The target is the antiterminator LoaP from Eubacteriales, or possibly one domain of it.

Target sequence: MWYTLQVKKGQEEYFCQMIQEKINKKSKNTLIQECFFLQRERMKKFGGRFHKVQEIVFPPYIFVHTNQEKEVTQLFEQTPELSELLHSKQFTPLQKEEVDFILRWGDETHLLKLSVIRVNEDKTVEIIDGSLKNYKKELVKLDLHRRTAIIQTQFLGEKQEIHLGFQIMGKDL

Starting nanobody, numbered sequentially along the chain like the target: QVQLVESGGGLVQAEGSLRLSCLVSGDTENYIYIGWYRQAPGKQREFVARIFKEGSINYADSVRGRFTISKDNSKKTLYLQMGSLQPEDTAVYYCRLASYDSYWGQGTQVTVSS

Here is the predicted structure of the unmutated complex.
């Protein structure tokens, strides 16, 4: 089963590492099969120039795969920092579509890198390279001035907008 | 419901080659990707390579150019061709089918001696 857990903002990597180290070391079996969070690259403008930055998608959620939720929860209760999280947050099971989304997201490190687009002479936009072509159906806007594509998806029953970065061939490359 | 059985592990000298196989049985209609992970003693399980259902492939940086992942849909078998093996490649290698239920094999040991 796949679950999400809301952690402290900015501590997603810390909690993923701590959960795997502490829970899997305390068990003879690997109880946590995977623990990760989603990331994306964006272009942001500072000092008149675009810079590539890396940001978390759906902060502060992390994603956990386990077939033994009860045992994992019991070990969380025995671990001070994890016990604190459980008092206000529980493992929330993901729906099939949500699992599909997180498993398709990005590369093996769960990082969705920048795409490359071309703006044709007739002002049409062509996706030359990168993962944005996999999100054409979810795409609601391209903002060329901000180097931002906006996709829309469902997450935990709520509509979510995700801002994805791209570079423009002939301008940024 | 889905079973994954790895084979082809063994002992090999550095710079040698080895081919791993993963036989997939059961209902695989709705998988996202299939791939290989490995776990060395005292380390976390780490990604090696994967193939998405639509055919795109990813490799870990540590194996890019040395390992080749492939599949034969008619034989329901995933392969990992490992070349230029180094002692650092010593691990238990696991086949994984990533889906809503996600499945793992039992693993096959690969040992690379100097």
């Amino acid at each position: 089963m796949w679950y999400t857990l809301q952690v402290k903002k900015g501590q997603e990597e810390y909690f993923c590492q701590m959960i795997q180290e502490k829970i899997n070391k305390k068990s003879k079996n690997t109880l946590i099969q995977e623990c990760f969070f989603l990331q994306r690259e964006r272009m942001k403008k500072f000092g008149g120039r675009f810079h590539k930055v890396q940001e978390i998608v759906f902060p502060p959620y992390i994603f956990v795969h386990t077939n033994q939720e009860k045992e994992v929860t019991q070990l969380f209760e025995q671990t001070p920092e994890l016990s604190e999280l459980l008092h206000s947050k529980q493992f929330t099971p993901l729906q099939k579509e949500e699992v599909d989304f997180i498993l398709r997201w990005g590369d093996e490190t769960h990082l969705l890198k920048l795409s490359v687009i071309r703006v044709n002479e007739d002002k049409t936009v062509e996706i030359i390279d990168g993962s944005l072509k996999n999100y054409k159906k979810e795409l609601v806007k391209l903002d060329l001035h901000r180097r931002t594509a906006i996709i829309q998806t469902q997450f935990l029953g709520e509509k979510q907008e995700i801002h994805l970065g791209f570079q423009i061939m002939g301008k940024d490359l | 419901q889905v079973q994954l059985v790895e084979s082809g592990g063994g002992l090999v000298q550095a710079e040698g080659s080895l081919r791993l196989s993963c036989l997939v049985s059961g209902d695989t209609e709705n998988y996202i990707y299939i791939g290989w992970y490995r776990q060395a003693p005292g380390k976390q399980r780490e990604f090696v390579a994967r193939i998405f259902k639509e055919g795109s492939i990813n490799y870990a940086d540590s194996v890019r150019g040395r390992f080749t992942i492939s599949k034969d849909n008619s034989k329901k078998t995933l392969y990992l061709q490992m070349g230029s093996l180094q002692p650092e490649d010593t691990a238990v290698y696991y086949c994984r089918l990533a889906s809503y239920d996600s499945y793992w094999g039992q693993g096959t040991q690969v040992t690379v001696s100097s």

Every structure and every judgment of binding here comes from computation rather than measurement.

With glycine in place of Arg96, the binder is predicted to hold the target far more loosely than does the parent, the best design so far and at this point the starting nanobody. The parent's Arg96, in CDR3, forms a salt bridge with Glu34 on a strand of the target. Glycine has no side chain to offer that carboxylate, and the mutant finds no reliable docked position. The lost charge pair is a likely cause, although glycine may also make the base of the loop too flexible. Arg96 stays.

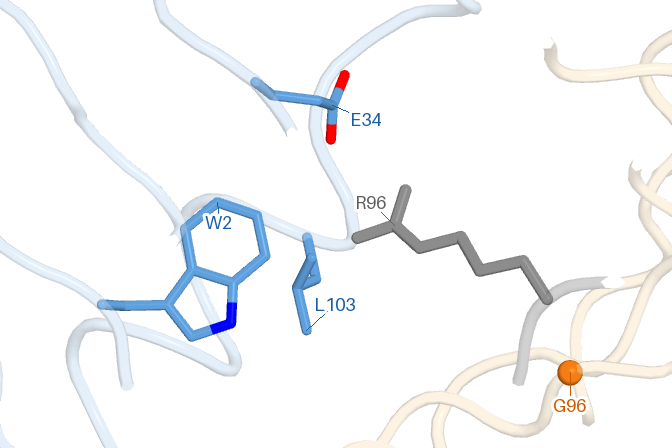
Glycine in place of Arg96 near the target's Trp2, Glu34 and Leu103, with the old side chain in gray, the new residue in orange and the target's residues in blue. Throughout, dashed lines are the polar contacts of just the one model drawn; a bond that most other predictions lack is treated as absent in the text.

For the mutant with leucine in place of Arg96, the computed verdict is an impaired binder. Leucine supplies some of arginine's hydrocarbon bulk, but it is shorter and cannot pair with the target's Glu34. Once again the model cannot place the binder with confidence. The penalty is smaller than with glycine, which suggests that bulk has some value here without being a substitute for charge. The parent is kept.

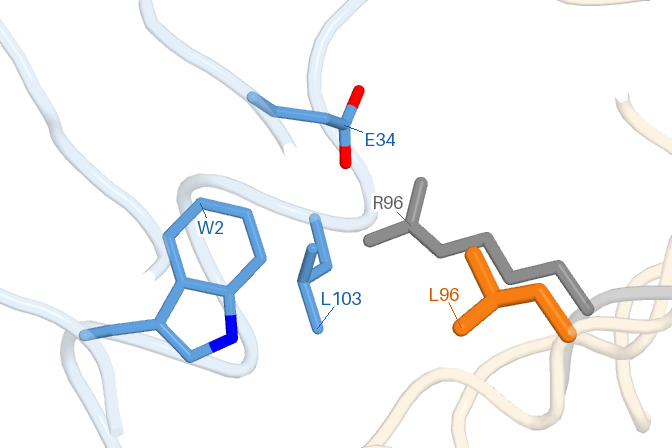
Leucine in place of Arg96, shown with the target's Trp2, Glu34 and Leu103.

In the presence of aspartate in place of Ser102, predicted binding appears enhanced. This CDR3 serine only grazes the target's Trp2, His65 and Leu103, whereas aspartate rests against His65. A carboxylate is a reasonable neighbor for a histidine ring, which is polar and can carry a positive charge. The model shows close contact rather than a salt bridge, however, so any electrostatic benefit is an inference. The Asp102 mutant becomes the parent.

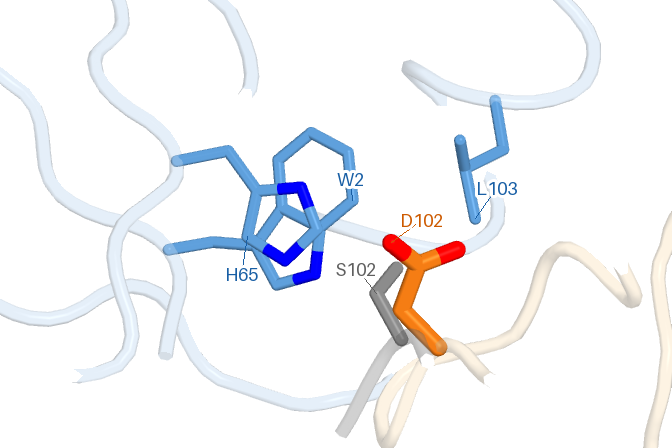
Aspartate in place of Ser102, shown with the target's Trp2, His65 and Leu103.

Tyrosine in place of Phe52, compared with the parent, produces looser predicted binding. In CDR2, the phenylalanine lies at the margin of the target's Leu103, Arg104 and Gly106. Tyrosine leans on Arg104 and makes a hydrogen bond to the backbone of Gly106. Elsewhere, the binder's Arg50 gains a salt bridge with the target's Glu108, and its Ala98 meets the target's Leu103. These additions do not explain the decline, and they show that a richer set of contacts need not mean a better design. Phe52 is retained.

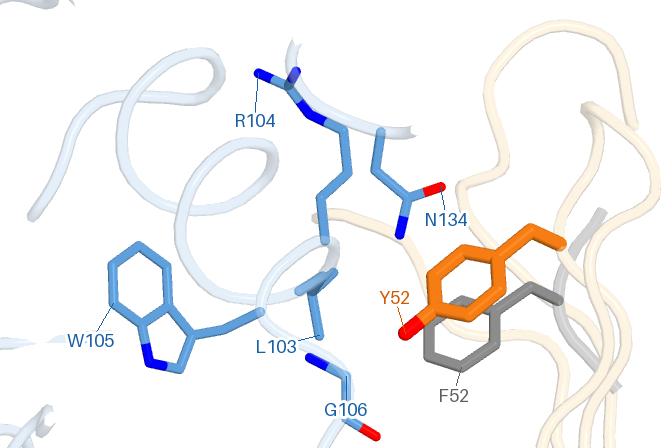
Tyrosine in place of Phe52, shown with the target's Leu103, Arg104, Trp105, Gly106 and Asn134.

With aspartate in place of Ser99, the binder is expected to grip the target much more weakly than the parent does. Both side chains make only glancing contact with the target's Trp2 and Leu103, so the contacts alone do not account for so large a drop. One possibility is that a carboxylate beside these hydrophobic residues gives up some of its surrounding water and finds no partner in return. The same serine-to-aspartate swap that helps at position 102 is thus costly a little earlier in CDR3, and it is discarded.

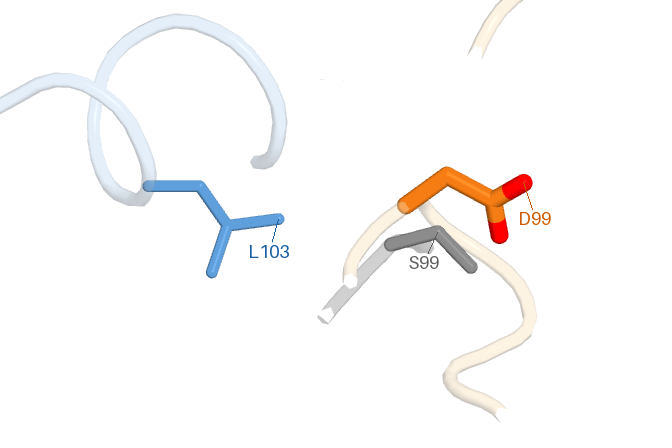
Aspartate in place of Ser99, shown with the target's Leu103.

The mutant carrying leucine in place of Tyr100 is modelled as a severely impaired binder. The parent's CDR3 tyrosine lies against the target's Gln95, Lys96 and Val99, where a loop runs into a helix, and its backbone makes a hydrogen bond to the target's Trp2. With leucine, no dependable arrangement of the complex emerges. A broad, flat ring can cover both a valine and the hydrocarbon stems of polar side chains, and the shorter, branched leucine probably cannot. The parent keeps Tyr100.

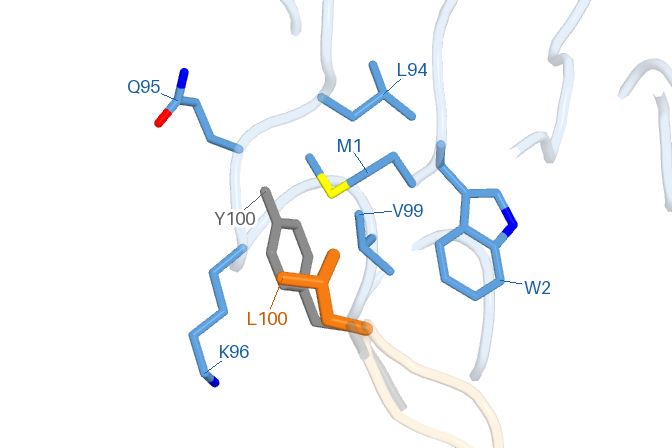
Leucine in place of Tyr100, shown with the target's Met1, Trp2, Leu94, Gln95, Lys96 and Val99.

When valine stands in place of Ile32, computed binding appears strengthened. This CDR1 position sits against Asp100, Leu103 and Arg104 on the target's helix, and valine keeps all of those neighbors despite being one carbon smaller. The binder's Tyr100 also comes into contact with the target's Met1. A plausible reading is that space is tight here, and that trimming the side chain lets the binder settle more comfortably on the helix. Val32 joins Asp102 in the new parent.

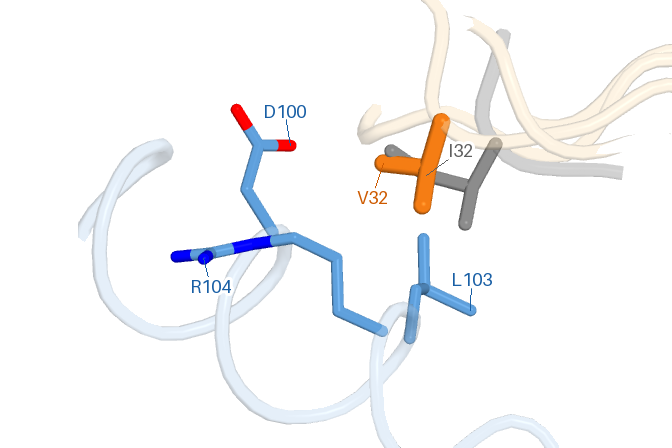
Valine in place of Ile32, shown with the target's Asp100, Leu103 and Arg104.

Leucine in place of Tyr100, now made in the Val32 parent, produces far looser predicted binding. This time the mutant docks well enough to show what is lost. Tyrosine spans the target's Met1, Gln95, Lys96 and Val99, while leucine keeps Lys96 and Val99 but no longer reaches Met1 or Gln95. A large penalty in both backgrounds suggests that the reach and shape of the ring matter, and that hydrophobicity alone is insufficient. The swap is set aside.

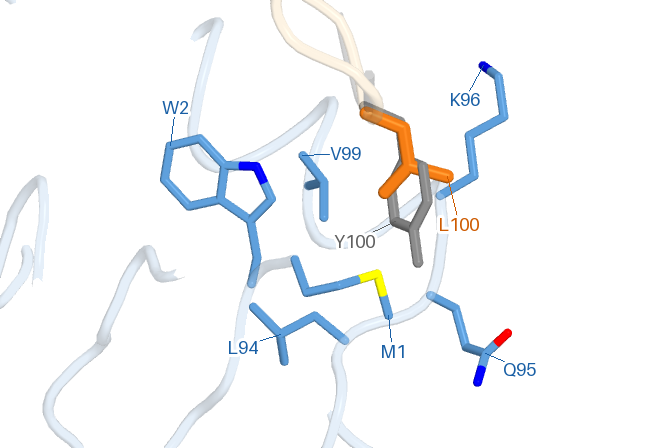
Leucine in place of Tyr100 in the Val32 parent, shown with the target's Met1, Trp2, Leu94, Gln95, Lys96 and Val99.

With leucine in place of Phe52, the binder is predicted to hold on about as tightly as the parent. In this parent the phenylalanine nestles against the target's Arg104, Gly106 and Asn134, whereas leucine just brushes Arg104. Meanwhile CDR3 adjusts: Arg96 recovers its salt bridge with the target's Glu34, which the parent's model lacks, and Tyr100 trades its contact with the target's Met1 for the backbone hydrogen bond to Trp2. Either these changes offset the lost packing or the ring contributes little. With no clear gain, Phe52 stays.

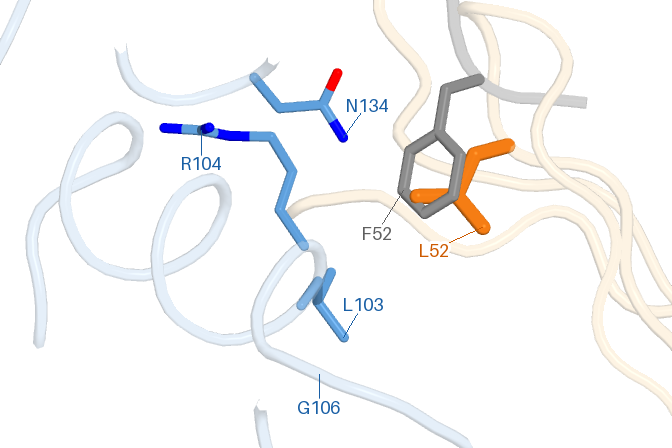
Leucine in place of Phe52, shown with the target's Leu103, Arg104, Gly106 and Asn134.

For phenylalanine in place of Arg50, the predicted verdict is a greatly impaired binder. This CDR2 arginine addresses a loop of the target, lying along Gly106, donating a hydrogen bond to its backbone and forming a salt bridge with Glu108. Phenylalanine still touches the loop, at Gly106 and Asp107, but can make neither polar interaction. The binder's Tyr100 also slips away from the target's Met1. An acidic loop with available backbone oxygens seems to need a positively charged donor more than a nonpolar surface. Arg50 is kept.

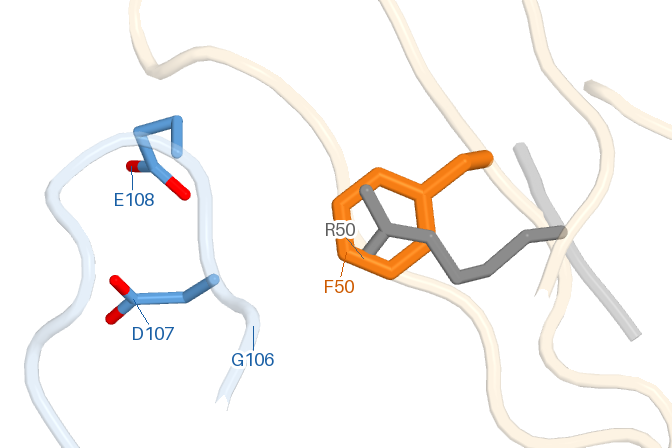
Phenylalanine in place of Arg50, shown with the target's Gly106, Asp107 and Glu108.

In the presence of glycine in place of Ser99, modelled binding appears enhanced. The serine has little contact with the target's Trp2 and Leu103, but glycine makes a hydrogen bond to Trp2 through its own backbone. The salt bridge between the binder's Arg96 and the target's Glu34 returns, although Tyr100 gives up the target's Met1. Removing the side chain may let CDR3 approach more closely or bend more freely, which would also fit the heavy penalty for the larger aspartate at this position. Gly99 is carried forward with Val32 and Asp102.

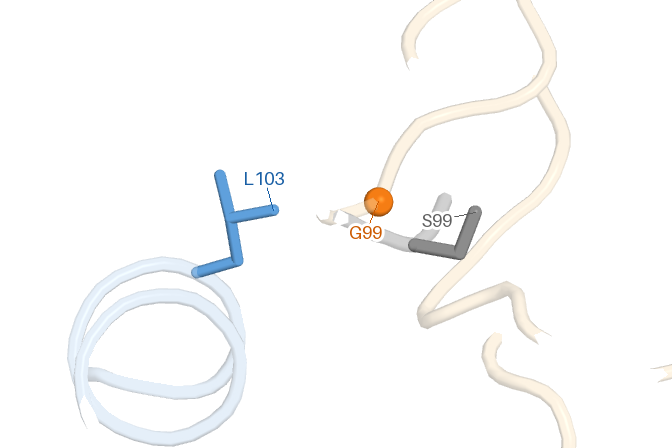
Glycine in place of Ser99, shown with the target's Leu103.

Aspartate in place of Asn30, compared with the parent, produces roughly equivalent predicted binding. The CDR1 asparagine rests on the target's Lys96. Aspartate, nearly identical in shape, preserves that contact and adds a salt bridge to the lysine, but it also brings a negative charge close to the target's Asp100. Attraction and repulsion may simply cancel, so a new charge has to be judged against all of its neighbors. Asn30 remains.

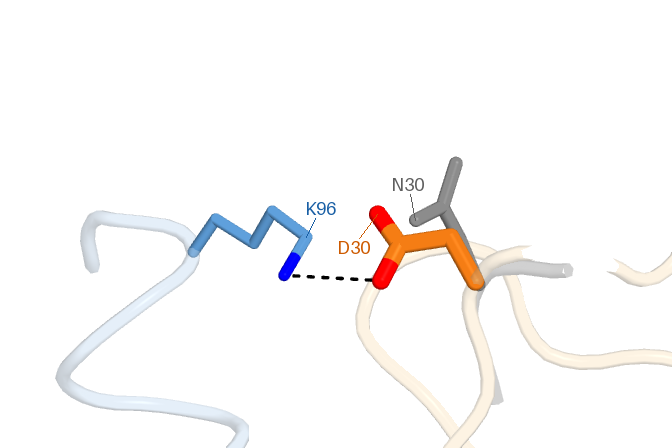
Aspartate in place of Asn30, shown with the target's Lys96.

With tyrosine in place of Val32, the binder is computed to hold the target far more loosely than the parent does. Valine fits against the target's Asp100, Leu103 and Arg104, while the tyrosine mutant yields no trustworthy docking. A large ring probably has no room against this helix. That inference agrees with the order at position 32, where valine is favored over isoleucine and tyrosine falls well behind. The parent keeps Val32.

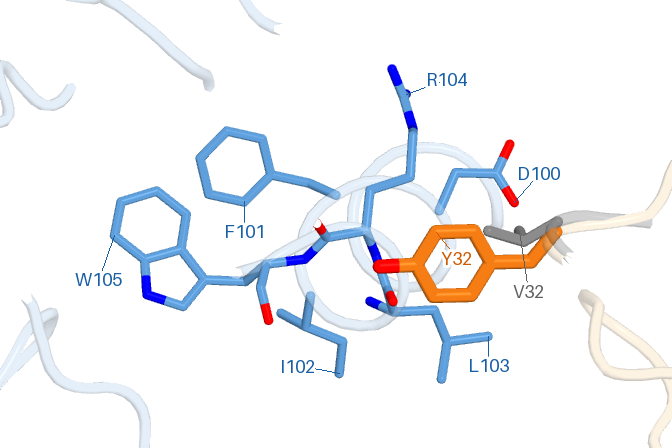
Tyrosine in place of Val32, with the mutant laid onto the parent's pose beside the target's helix residues Asp100, Leu103 and Arg104.

The mutant with asparagine in place of Arg96 is predicted to be a strongly impaired binder. Asparagine is polar, but it is short and neutral, and it makes no consistent contact with the target where arginine pairs with Glu34. Glycine, leucine and asparagine differ widely in character, yet each lacks arginine's length and positive charge, and each fares worse. Those properties are therefore the likely requirement, and Arg96 is retained.

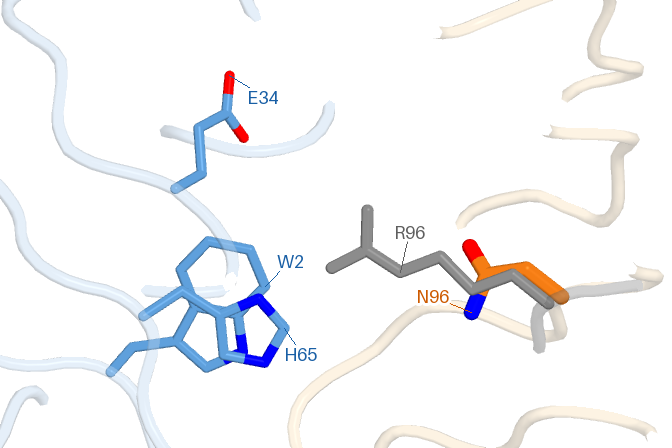
Asparagine in place of Arg96, shown with the target's Trp2, Glu34 and His65.

When tyrosine stands in place of Asn58, predicted binding appears diminished. The CDR2 asparagine only skims the target's Gly106. Tyrosine extends farther, lying against the target's Asp107 and making a hydrogen bond to Ser131, but the binder's Arg50 loses its hydrogen bond to the Gly106 backbone. The larger side chain may gain peripheral contacts at the expense of a more valuable one. The swap is not kept.

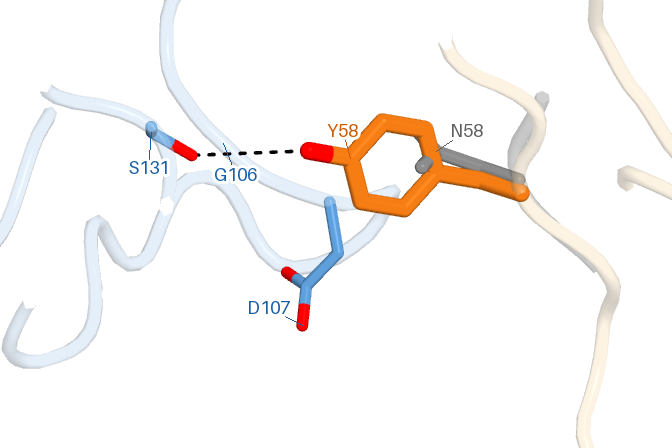
Tyrosine in place of Asn58, shown with the target's Gly106, Asp107 and Ser131.

Lysine in place of Asn58, compared with the parent, produces much looser predicted binding. Where asparagine lightly meets the target's Gly106, lysine reaches out to make a hydrogen bond to Ser131, with no salt bridge to the acidic residues of the Gly106 loop. The contacts do not explain the size of the loss. Both tyrosine and lysine reach Ser131 and both do worse, which hints that a long side chain is unwelcome here. Asn58 stays.

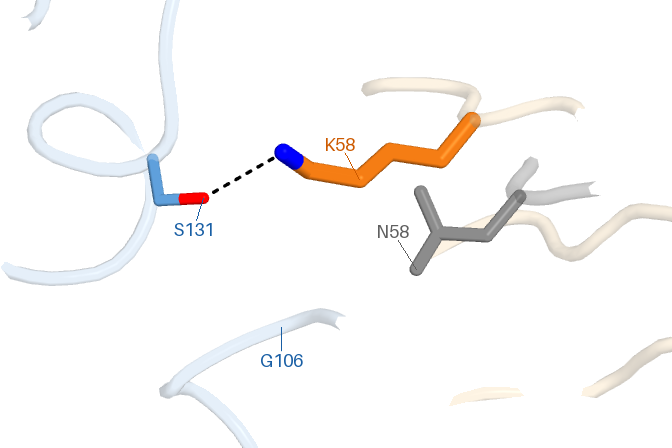
Lysine in place of Asn58, shown with the target's Gly106 and Ser131.

The best design overall carries valine in place of Ile32, glycine in place of Ser99 and aspartate in place of Ser102. It is predicted to bind far better than the starting nanobody, though its modelled interface is only moderately confident.

Final sequence: QVQLVESGGGLVQAEGSLRLSCLVSGDTENYVYIGWYRQAPGKQREFVARIFKEGSINYADSVRGRFTISKDNSKKTLYLQMGSLQPEDTAVYYCRLAGYDDYWGQGTQVTVSS

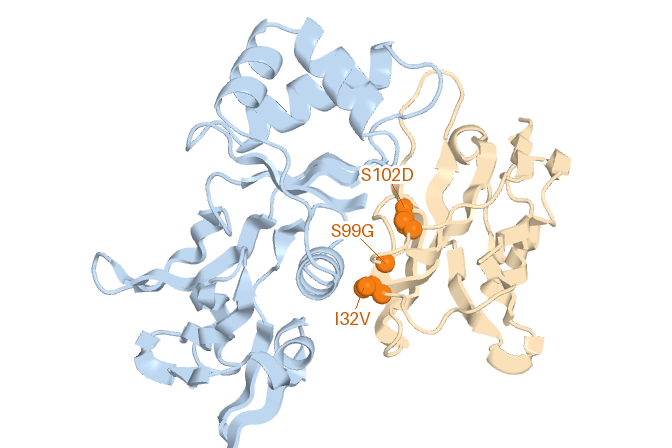
The whole final complex, with the target in pale blue, the binder in pale orange and the side chains that differ from the start as orange spheres.

Against LoaP, the predictions favor a binder with a long, positively charged side chain at position 96 to pair with the target's Glu34, and another at position 50 to bond with the backbone of the target's acidic loop at Gly106. Arginine serves in both places. They also favor a broad aromatic ring at position 100, where tyrosine covers the target's Gln95, Lys96 and Val99. Around these anchors, a close fit seems to count for more than added bulk: a small valine at 32 against the target's helix, glycine at 99 so that the backbone can bond to the target's Trp2, and aspartate at 102 beside the target's His65. The framework residues Phe47 and Trp104 meet the target's Glu108 and Gln33, respectively, but their importance is untested.

Position 30 accepts asparagine or aspartate, and position 52 accepts phenylalanine or leucine, with little predicted difference. The predictions argue against neutral replacements for either arginine, leucine at 100, a large ring at 32, aspartate at 99, tyrosine at 52 and long side chains at 58, even when such a swap brings a new hydrogen bond.